How can an antibody grip a surface where lysines and acidic side chains lie among aromatic and aliphatic ones? Burying a charge costs hydration, while covering a nonpolar patch requires a matching shape. This site on a bacterial CMP/dCMP-type deaminase domain-containing protein poses both problems.

Target: MNSFMELAIKEARKGMKKGHGGPFGAVLVYDGKVIAKAHNTVIKDHDSTCHAEMSVIREANKKFKNFNLSWCEIYTTGQPCKMCEAAINWAKIKKVYYGNTYKEAMNMGFDDEKGNNKGLEIKRIDSEETVKLVEEWNSLSKKHIY

Starting antibody Fv: VH: EVQLVESGGGLIQPGGSLRLSCAASGLTVKGKHMSWVRQAPGKGLEWVSVIHARGEIYYADSVKGRFTISRDNSKNTLYLQMNSLRAEDTAVYYCARLVIRESSWGQGTLVTVSS VL: DIQMTQSPSSLSASVGDRVTITCQASQDIGTSLNWYQQKPGKAPKLLIYDADILKTGVPSRFSGSGSGTDFTFTISSLQPEDIATYYCQQDDFSSETFGQGTRLEIK

Backbone model:
């Protein structure tokens, strides 16, 4: 068994045993060094976004003081959902290794259908006012693009 | 497979300088987490310095400001520049790769700091 | 630097005895703790990583436990070949500091 996946499984078991959330764990690694280990804490933290992948990304960003994690890899027990995949992309992470598929997560009772938020309404409003923020940003002499 | 060979140790007076080398084979030092660890005769292991894969560098408080870790990727070699040497720096110096479940060590090179 | 305080400094035990060594970190290091064995004239050998995971090929009589600041290393039934000095080592992100070591001898 891959030793990083072993660590991710260990996190998943810890979280499951303590009732913190579903049986999901993740480890963020660079060059054999473990940067962060985490498990799902959705129930413990009352936070719908506290997936294992989200937690290791946030912890690694804090440790490196850097939003870019392009040198890192993630080992995760379950295939990243749409939210976690997007977070991985924002972190510039290039390599993800996962165990269980979406189908296997659904068999555990987790419905992870991508883009399935029926009844979601998205409207554009007050754009003539919010565009002023664009102008303010563009007038700044120093800014960081990420 | 991985071999790390230290060299450059010897006898030096207090206040002197010395550069240690660690030639690697079976491992490319570029982009790798690499460490120096020392052991005074009859004493325990003491971490000295690490260079991370991205090039971030950390030192033990006891050597900070006096020692410099570096690598030359074209020679596949890790270095430790030791300045302002003191008697308490007397030790066998090991080059090591210390990552999760991996522990590769060289044979060590002796540095003796004595008048 | 994160200080690692190891106890005892030396230990004498009989073959078959249960041996326990403790290690305390000066700050919370989670489970980022490793245990090494070093025999005279030899490089240190990794036995346990991430506090409690036994490295492949290491006998099952060795075990580790703990998290945060307090860690324990155990040999369930001491064997003659276990004579060595044992070190804990933290690798929580930036540094890789060692405990001062525990010399284990057979009575």
């Amino acid at each position: 068994m891959n030793s990083f996946m072993e660590l991710a499984i260990k996190e998943a078991r810890k979280g499951m045993k303590k009732g913190h959330g579903g049986p999901f764990g993740a480890v963020l690694v660079y060059d054999g060094k473990v940067i962060a280990k985490a498990h799902n804490t959705v129930i413990k933290d009352h936070d719908s976004t506290c997936h294992a992948e989200m937690s290791v990304i946030r912890e690694a960003n804090k440790k490196f003081k850097n939003f870019n994690l392009s040198w890192c890899e993630i080992y995760t027990t379950g295939q990243p959902c749409k939210m976690c995949e997007a977070a991985i992309n924002w972190a510039k992470i290039k390599k993800v290794y996962y165990g269980n598929t979406y189908k296997e997560a659904m068999n555990m009772g987790f419905d992870d259908e991508k883009g399935n938020n029926k009844g979601l309404e998205i409207k554009r409003i007050d754009s003539e006012e919010t565009v002023k923020l664009v102008e303010e940003w563009n007038s700044l002499s120093k800014k960081h693009i990420y | 497979e991985v071999q790390l060979v230290e060299s450059g140790g010897g006898l030096i007076q207090p206040g002197g300088s010395l550069r240690l080398s660690c030639a690697a084979s079976g491992l490319t030092v570029k982009g790798k987490h690499m460490s120096w660890v020392r052991q005074a005769p009859g004493k325990g292991l003491e971490w000295v310095s690490v260079i991370h894969a991205r090039g971030e560098i950390y030192y033990a408080d006891s050597v900070k400001g006096r020692f410099t870790i570096s690598r030359d990727n074209s020679k596949n070699t890790l270095y430790l520049q030791m300045n302002s040497l003191r008697a308490e720096d007397t030790a066998v110096y090991y080059c090591a790769r210390l990552v999760i479940r991996e522990s590769s060590w060289g044979q060590g090179t002796l540095v003796t700091v004595s008048s | 630097d994160i200080q690692m305080t190891q106890s005892p400094s030396s230990l004498s035990a009989s073959v078959g005895d249960r041996v326990t060594i403790t290690c305390q970190a000066s700050q919370d290091i989670g489970t980022s703790l490793n245990w090494y064995q070093q025999k005279p004239g030899k490089a240190p050998k990794l036995l346990i990583y991430d506090a409690d995971i036994l490295k492949t090929g290491v006998p099952s009589r060795f075990s580790g436990s703990g998290s945060g600041t307090d860690f324990t290393f155990t040999i369930s039934s001491l064997q003659p070949e276990d004579i060595a000095t044992y070190y804990c080592q933290q690798d929580d992100f930036s540094s890789e500091t060692f405990g001062q070591g525990t010399r284990l001898e057979i009575k």

All structures and binding outcomes here are computed by a model rather than measured. Binder residues are marked HC (heavy chain) or LC (light chain), unmarked residues are the target's, and numbering is sequential along each chain. The parent is the best design so far.

## Candidate 1: exchanging rings

Problem: What does HC H52Y do in CDR-H2?

Solution: It brings a predicted gain and is carried forward. Histidine hydrogen-bonds to and rests against target Tyr30. Tyrosine loses that bond but touches both Tyr30 and Lys33, and HC Glu56 also meets Tyr30. Broader packing may outweigh the lost contacts, including HC Ile100's backbone bond to Gly32.

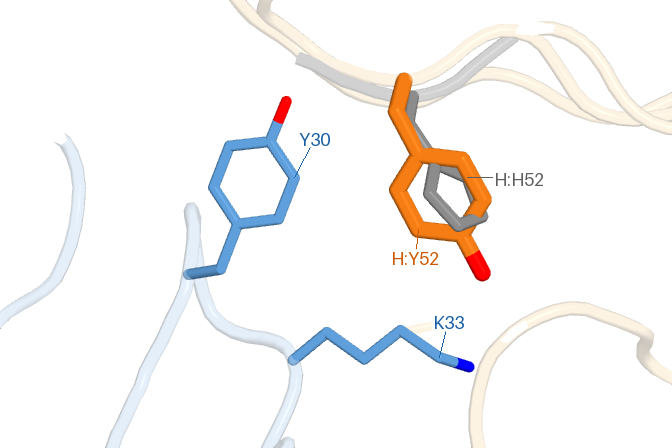
HC H52Y is shown with the old side chain gray, the new one orange, and target Tyr30 and Lys33 blue. Each close-up shows one of several predicted models, with close polar atoms joined by dashes; the discussion ignores those that don't recur across predictions.

## Candidate 2: isoleucine and proline

Problem: How do HC E56I in CDR-H2 and LC F93P in CDR-L3 fare together?

Solution: They score below the parent. Isoleucine trades glutamate's hydrogen bond to Tyr30 for contact with Phe64 and Trp71. Proline retains phenylalanine's contacts with Ile35 and Lys63, but not Lys33 or Phe64. Either change could be responsible.

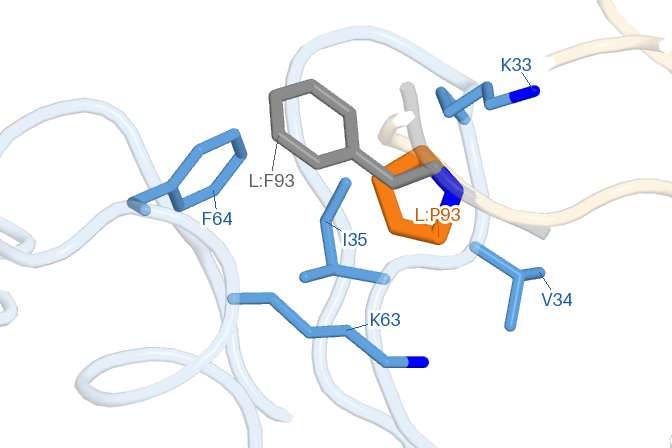
LC F93P appears with target Lys33, Ile35, Lys63 and Phe64.

## Candidate 3: acid to amide

Problem: What follows from LC D52Q in CDR-L2?

Solution: Predicted binding is weaker. Aspartate forms a salt bridge with Lys10, whereas neutral glutamine only lies against it, suggesting that the charge matters.

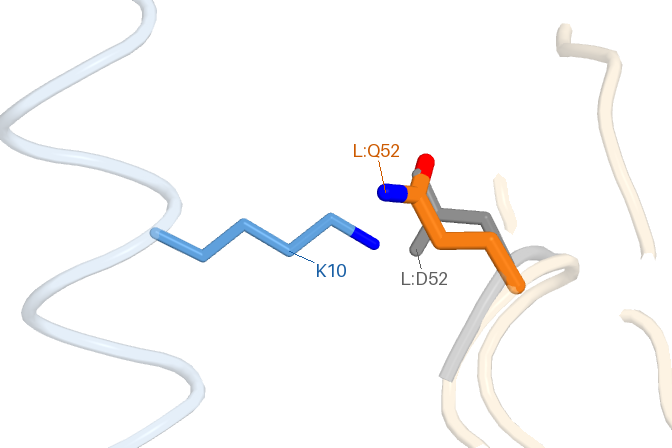
LC D52Q is drawn beside target Lys10.

## Candidate 4: two light-chain loops

Problem: What happens with LC T31A in CDR-L1 and LC D91N in CDR-L3?

Solution: The result is a predicted loss. Alanine cannot make threonine's hydrogen bond to Lys37. Asparagine still hydrogen-bonds to Lys33 but lacks aspartate's complementary charge. Both may contribute, as may HC Ile100 leaving Phe4.

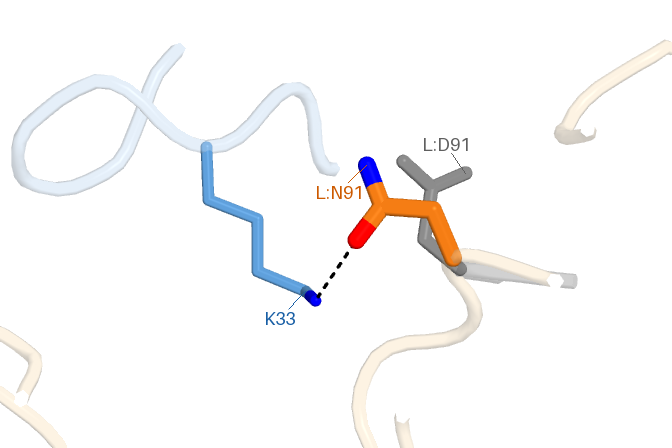
LC D91N is shown with target Lys33.

## Candidate 5: the first CDRs

Problem: Where do HC H33L and LC S32N leave the design?

Solution: It scores above the parent, and both changes stay. Leucine preserves histidine's backbone hydrogen bond to Asp31 and its packing against Lys33. Asparagine hydrogen-bonds to Lys37, which the shorter serine only grazes. That bond is a plausible cause, though neither change is tested alone.

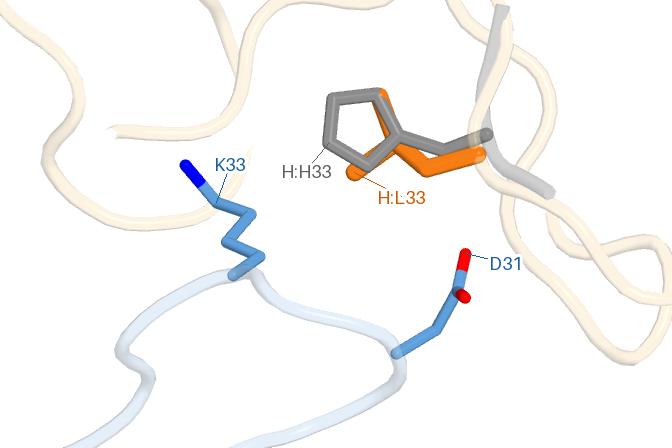
HC H33L appears beside target Asp31 and Lys33.

## Candidate 6: histidine and phenylalanine

Problem: What if HC Y52H accompanies HC R97F in CDR-H3?

Solution: The predicted loss is large, and the model cannot place the antibody reliably. In the parent, the tyrosine touches Tyr30 and Lys33, while the arginine engages Asp31 through a salt bridge and a bond to its backbone. Phenylalanine's side chain can make neither bond, making it the likelier cause.

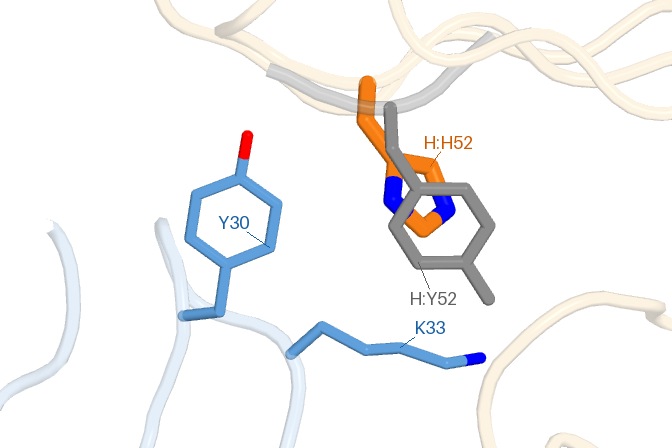
HC Y52H is drawn with target Tyr30 and Lys33.

## Candidate 7: the second CDRs

Problem: How does the model judge HC Y52P with LC D50Y?

Solution: Predicted binding is far weaker, with no dependable arrangement to inspect. Proline removes the aromatic ring beside Tyr30 and Lys33. Tyrosine replaces an aspartate that forms salt bridges with Lys10 and Lys37. Either could disrupt the interface.

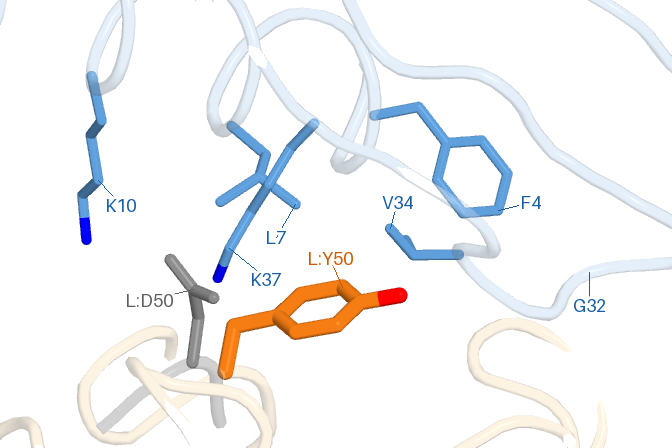
LC D50Y is shown among target residues including Leu7, Lys10 and Lys37.

## Candidate 8: branched side chains

Problem: What does LC T31I do alone?

Solution: It scores far below the parent, and its placement is uncertain. Isoleucine lacks the hydroxyl that bonds to Lys37. So does alanine in candidate 4, where the loss is smaller, so added nonpolar bulk may impose a further cost.

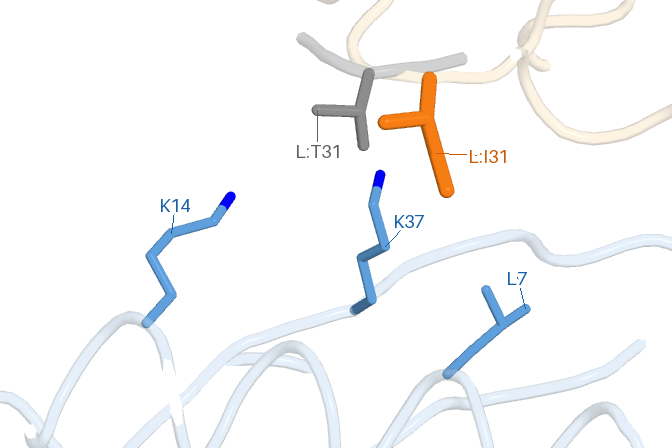
LC T31I appears with target Leu7, Lys14 and Lys37.

## Candidate 9: longer side chains

Problem: What comes of HC I100M in CDR-H3 and LC I53R in CDR-L2?

Solution: By the model, this candidate is less likely to bind. Methionine extends beyond isoleucine's Phe4 contact to Ser3, Leu7 and Val34, and its backbone bonds to Gly32. Arginine keeps the contacts with Glu6 and Lys10 and adds a salt bridge to Glu6. Although LC Phe93 loses Ile35, the contacts do not readily explain the result.

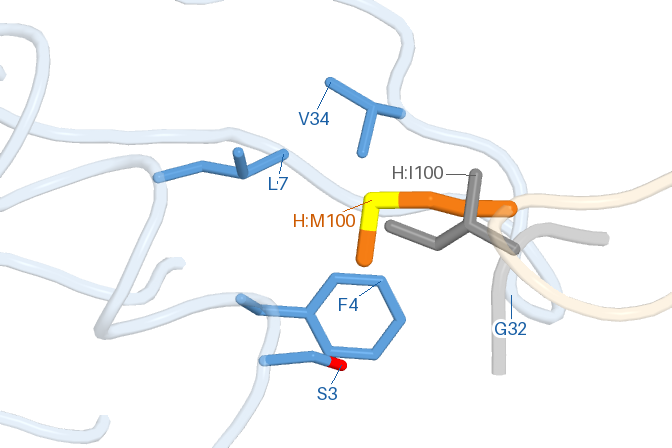
HC I100M is drawn with target Ser3, Phe4, Leu7, Gly32 and Val34.

## Candidate 10: two heavy-chain loops

Problem: How does HC Y52H fare alongside HC R101E in CDR-H3?

Solution: The pair gives a predicted loss. Histidine still touches Tyr30 and Lys33, and glutamate keeps arginine's Phe4 contact while hydrogen-bonding to Ser3. However, HC Arg97 loses its bond to Asp31's backbone and HC Ile100 leaves Phe4, which may offset the additions.

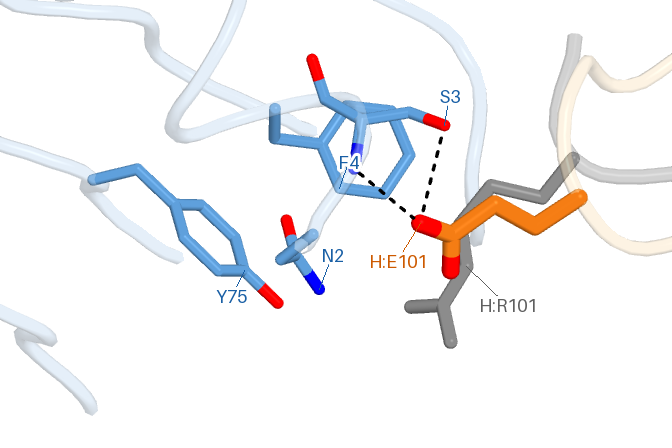
HC R101E is shown with target Asn2, Ser3, Phe4 and Tyr75.

## Candidate 11: glutamine and leucine

Problem: What is the effect of HC R54Q in CDR-H2 with LC N32L?

Solution: Predicted binding is much weaker. Glutamine preserves arginine's contacts with Tyr30 and Trp71, adding a hydrogen bond to the latter. Leucine forfeits asparagine's bond to Lys37, and HC Arg97 again loses Asp31's backbone. Depriving Lys37 of a polar partner may be costly, but the two changes cannot be separated.

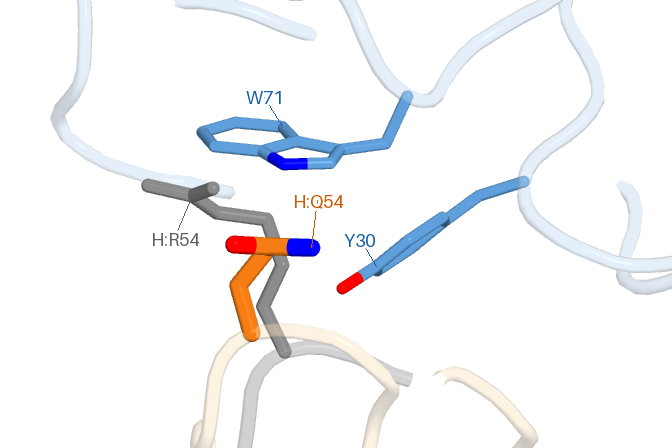
HC R54Q appears beside target Tyr30 and Trp71.

## Candidate 12: the third CDRs

Problem: What do HC S103N and LC E96D do together?

Solution: Predicted binding is stronger, making this the new parent. Neither serine nor asparagine at HC 103 touches the target consistently. At LC 96, aspartate forms a salt bridge with Lys33, where glutamate has no lasting contact. The shorter acid may position its charge better, though an indirect contribution from HC Asn103 remains possible.

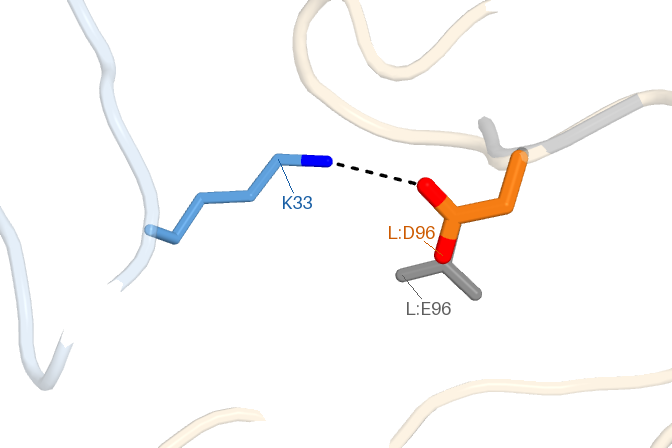
LC E96D is drawn with target Lys33.

## Candidate 13: replacing glycines

Problem: How do HC G31N in CDR-H1 and LC G30D in CDR-L1 compare with the parent?

Solution: They score about level with it and are not kept. Asparagine, like glycine, only brushes Asp31. Aspartate, at a previously unengaged position, pairs with Lys14 but also approaches Glu11, so attraction and repulsion may cancel.

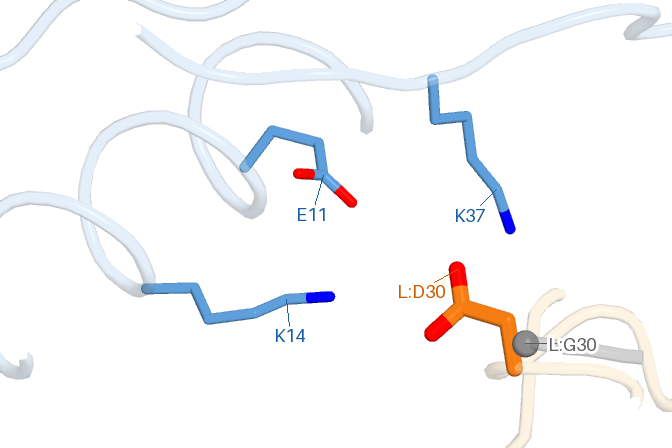
LC G30D is shown with target Glu11, Lys14 and Lys37.

## Candidate 14: reversing a charge

Problem: What does HC R101E do by itself?

Solution: It scores below the parent. Both side chains lie against Ser3 and Phe4, and glutamate adds hydrogen bonds to Ser3. Elsewhere, LC Asp91 exchanges its backbone bond to Lys33 for a salt bridge, and LC Asp92 loses its bridge to Lys63. Perhaps the new bonds do not repay the cost of dehydrating a carboxylate.

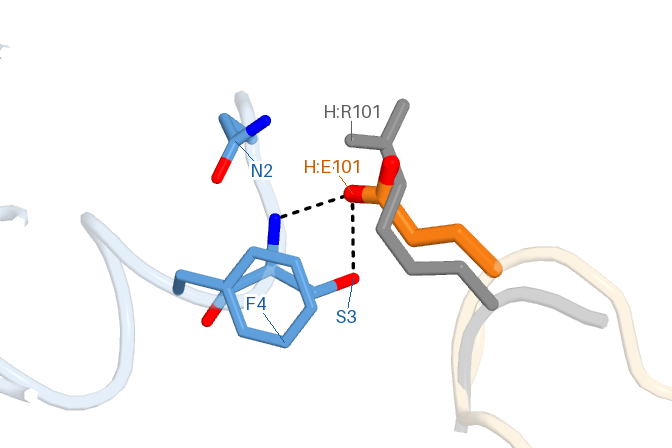
HC R101E appears with target Asn2, Ser3 and Phe4.

## Candidate 15: an amide and an acid

Problem: What happens when HC G31N joins HC R101E?

Solution: The model finds binding less likely than for the parent. Asparagine skims Trp71 as well as Asp31, and glutamate again bonds to Ser3. The Lys63 bridge is not lost this time, so it cannot explain every loss involving HC R101E, and the cause remains unclear.

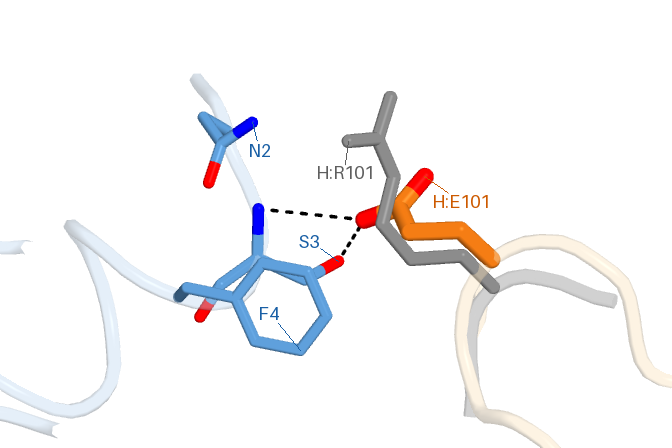
Target Asn2, Ser3 and Phe4 are drawn around HC R101E.

## What the predictions favor

Candidate 12 is the best design overall, carrying HC H33L, H52Y and S103N with LC S32N and E96D. It scores far above the start, and its interface is predicted with moderate confidence.

Final design: VH: EVQLVESGGGLIQPGGSLRLSCAASGLTVKGKLMSWVRQAPGKGLEWVSVIYARGEIYYADSVKGRFTISRDNSKNTLYLQMNSLRAEDTAVYYCARLVIRENSWGQGTLVTVSS VL: DIQMTQSPSSLSASVGDRVTITCQASQDIGTNLNWYQQKPGKAPKLLIYDADILKTGVPSRFSGSGSGTDFTFTISSLQPEDIATYYCQQDDFSSDTFGQGTRLEIK

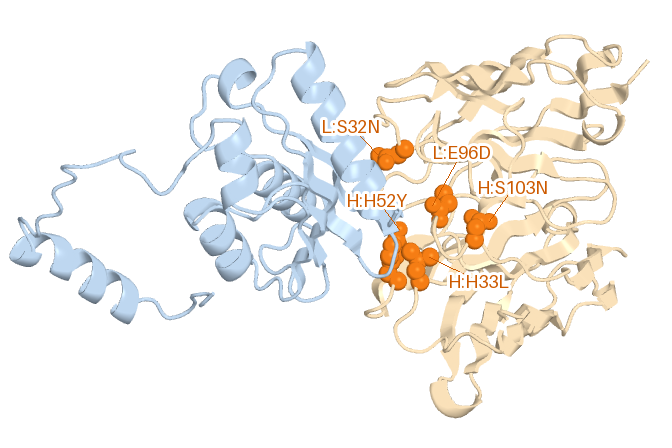
The final complex shows the target in pale blue, the binder in pale orange, and side chains that differ from the start as orange spheres.

The predictions favor acids facing the target's lysines: LC Asp50 and LC Asp52 at Lys10, and LC Asp96 at Lys33. Lys37 appears to prefer compact polar partners, with LC Thr31 and LC Asn32 joining LC Asp50. Aromatic packing suits HC Tyr52 against Tyr30 and Lys33, and probably LC Phe93 against Ile35 and Phe64. Arginine is favored over glutamate at HC 101, and appears important at HC 97, opposite Asp31.

By the model, a binder should avoid nonpolar replacements around Lys37 and the removal of charges that pair with Lys10 or Asp31, while extra contacts alone promise no predicted gain.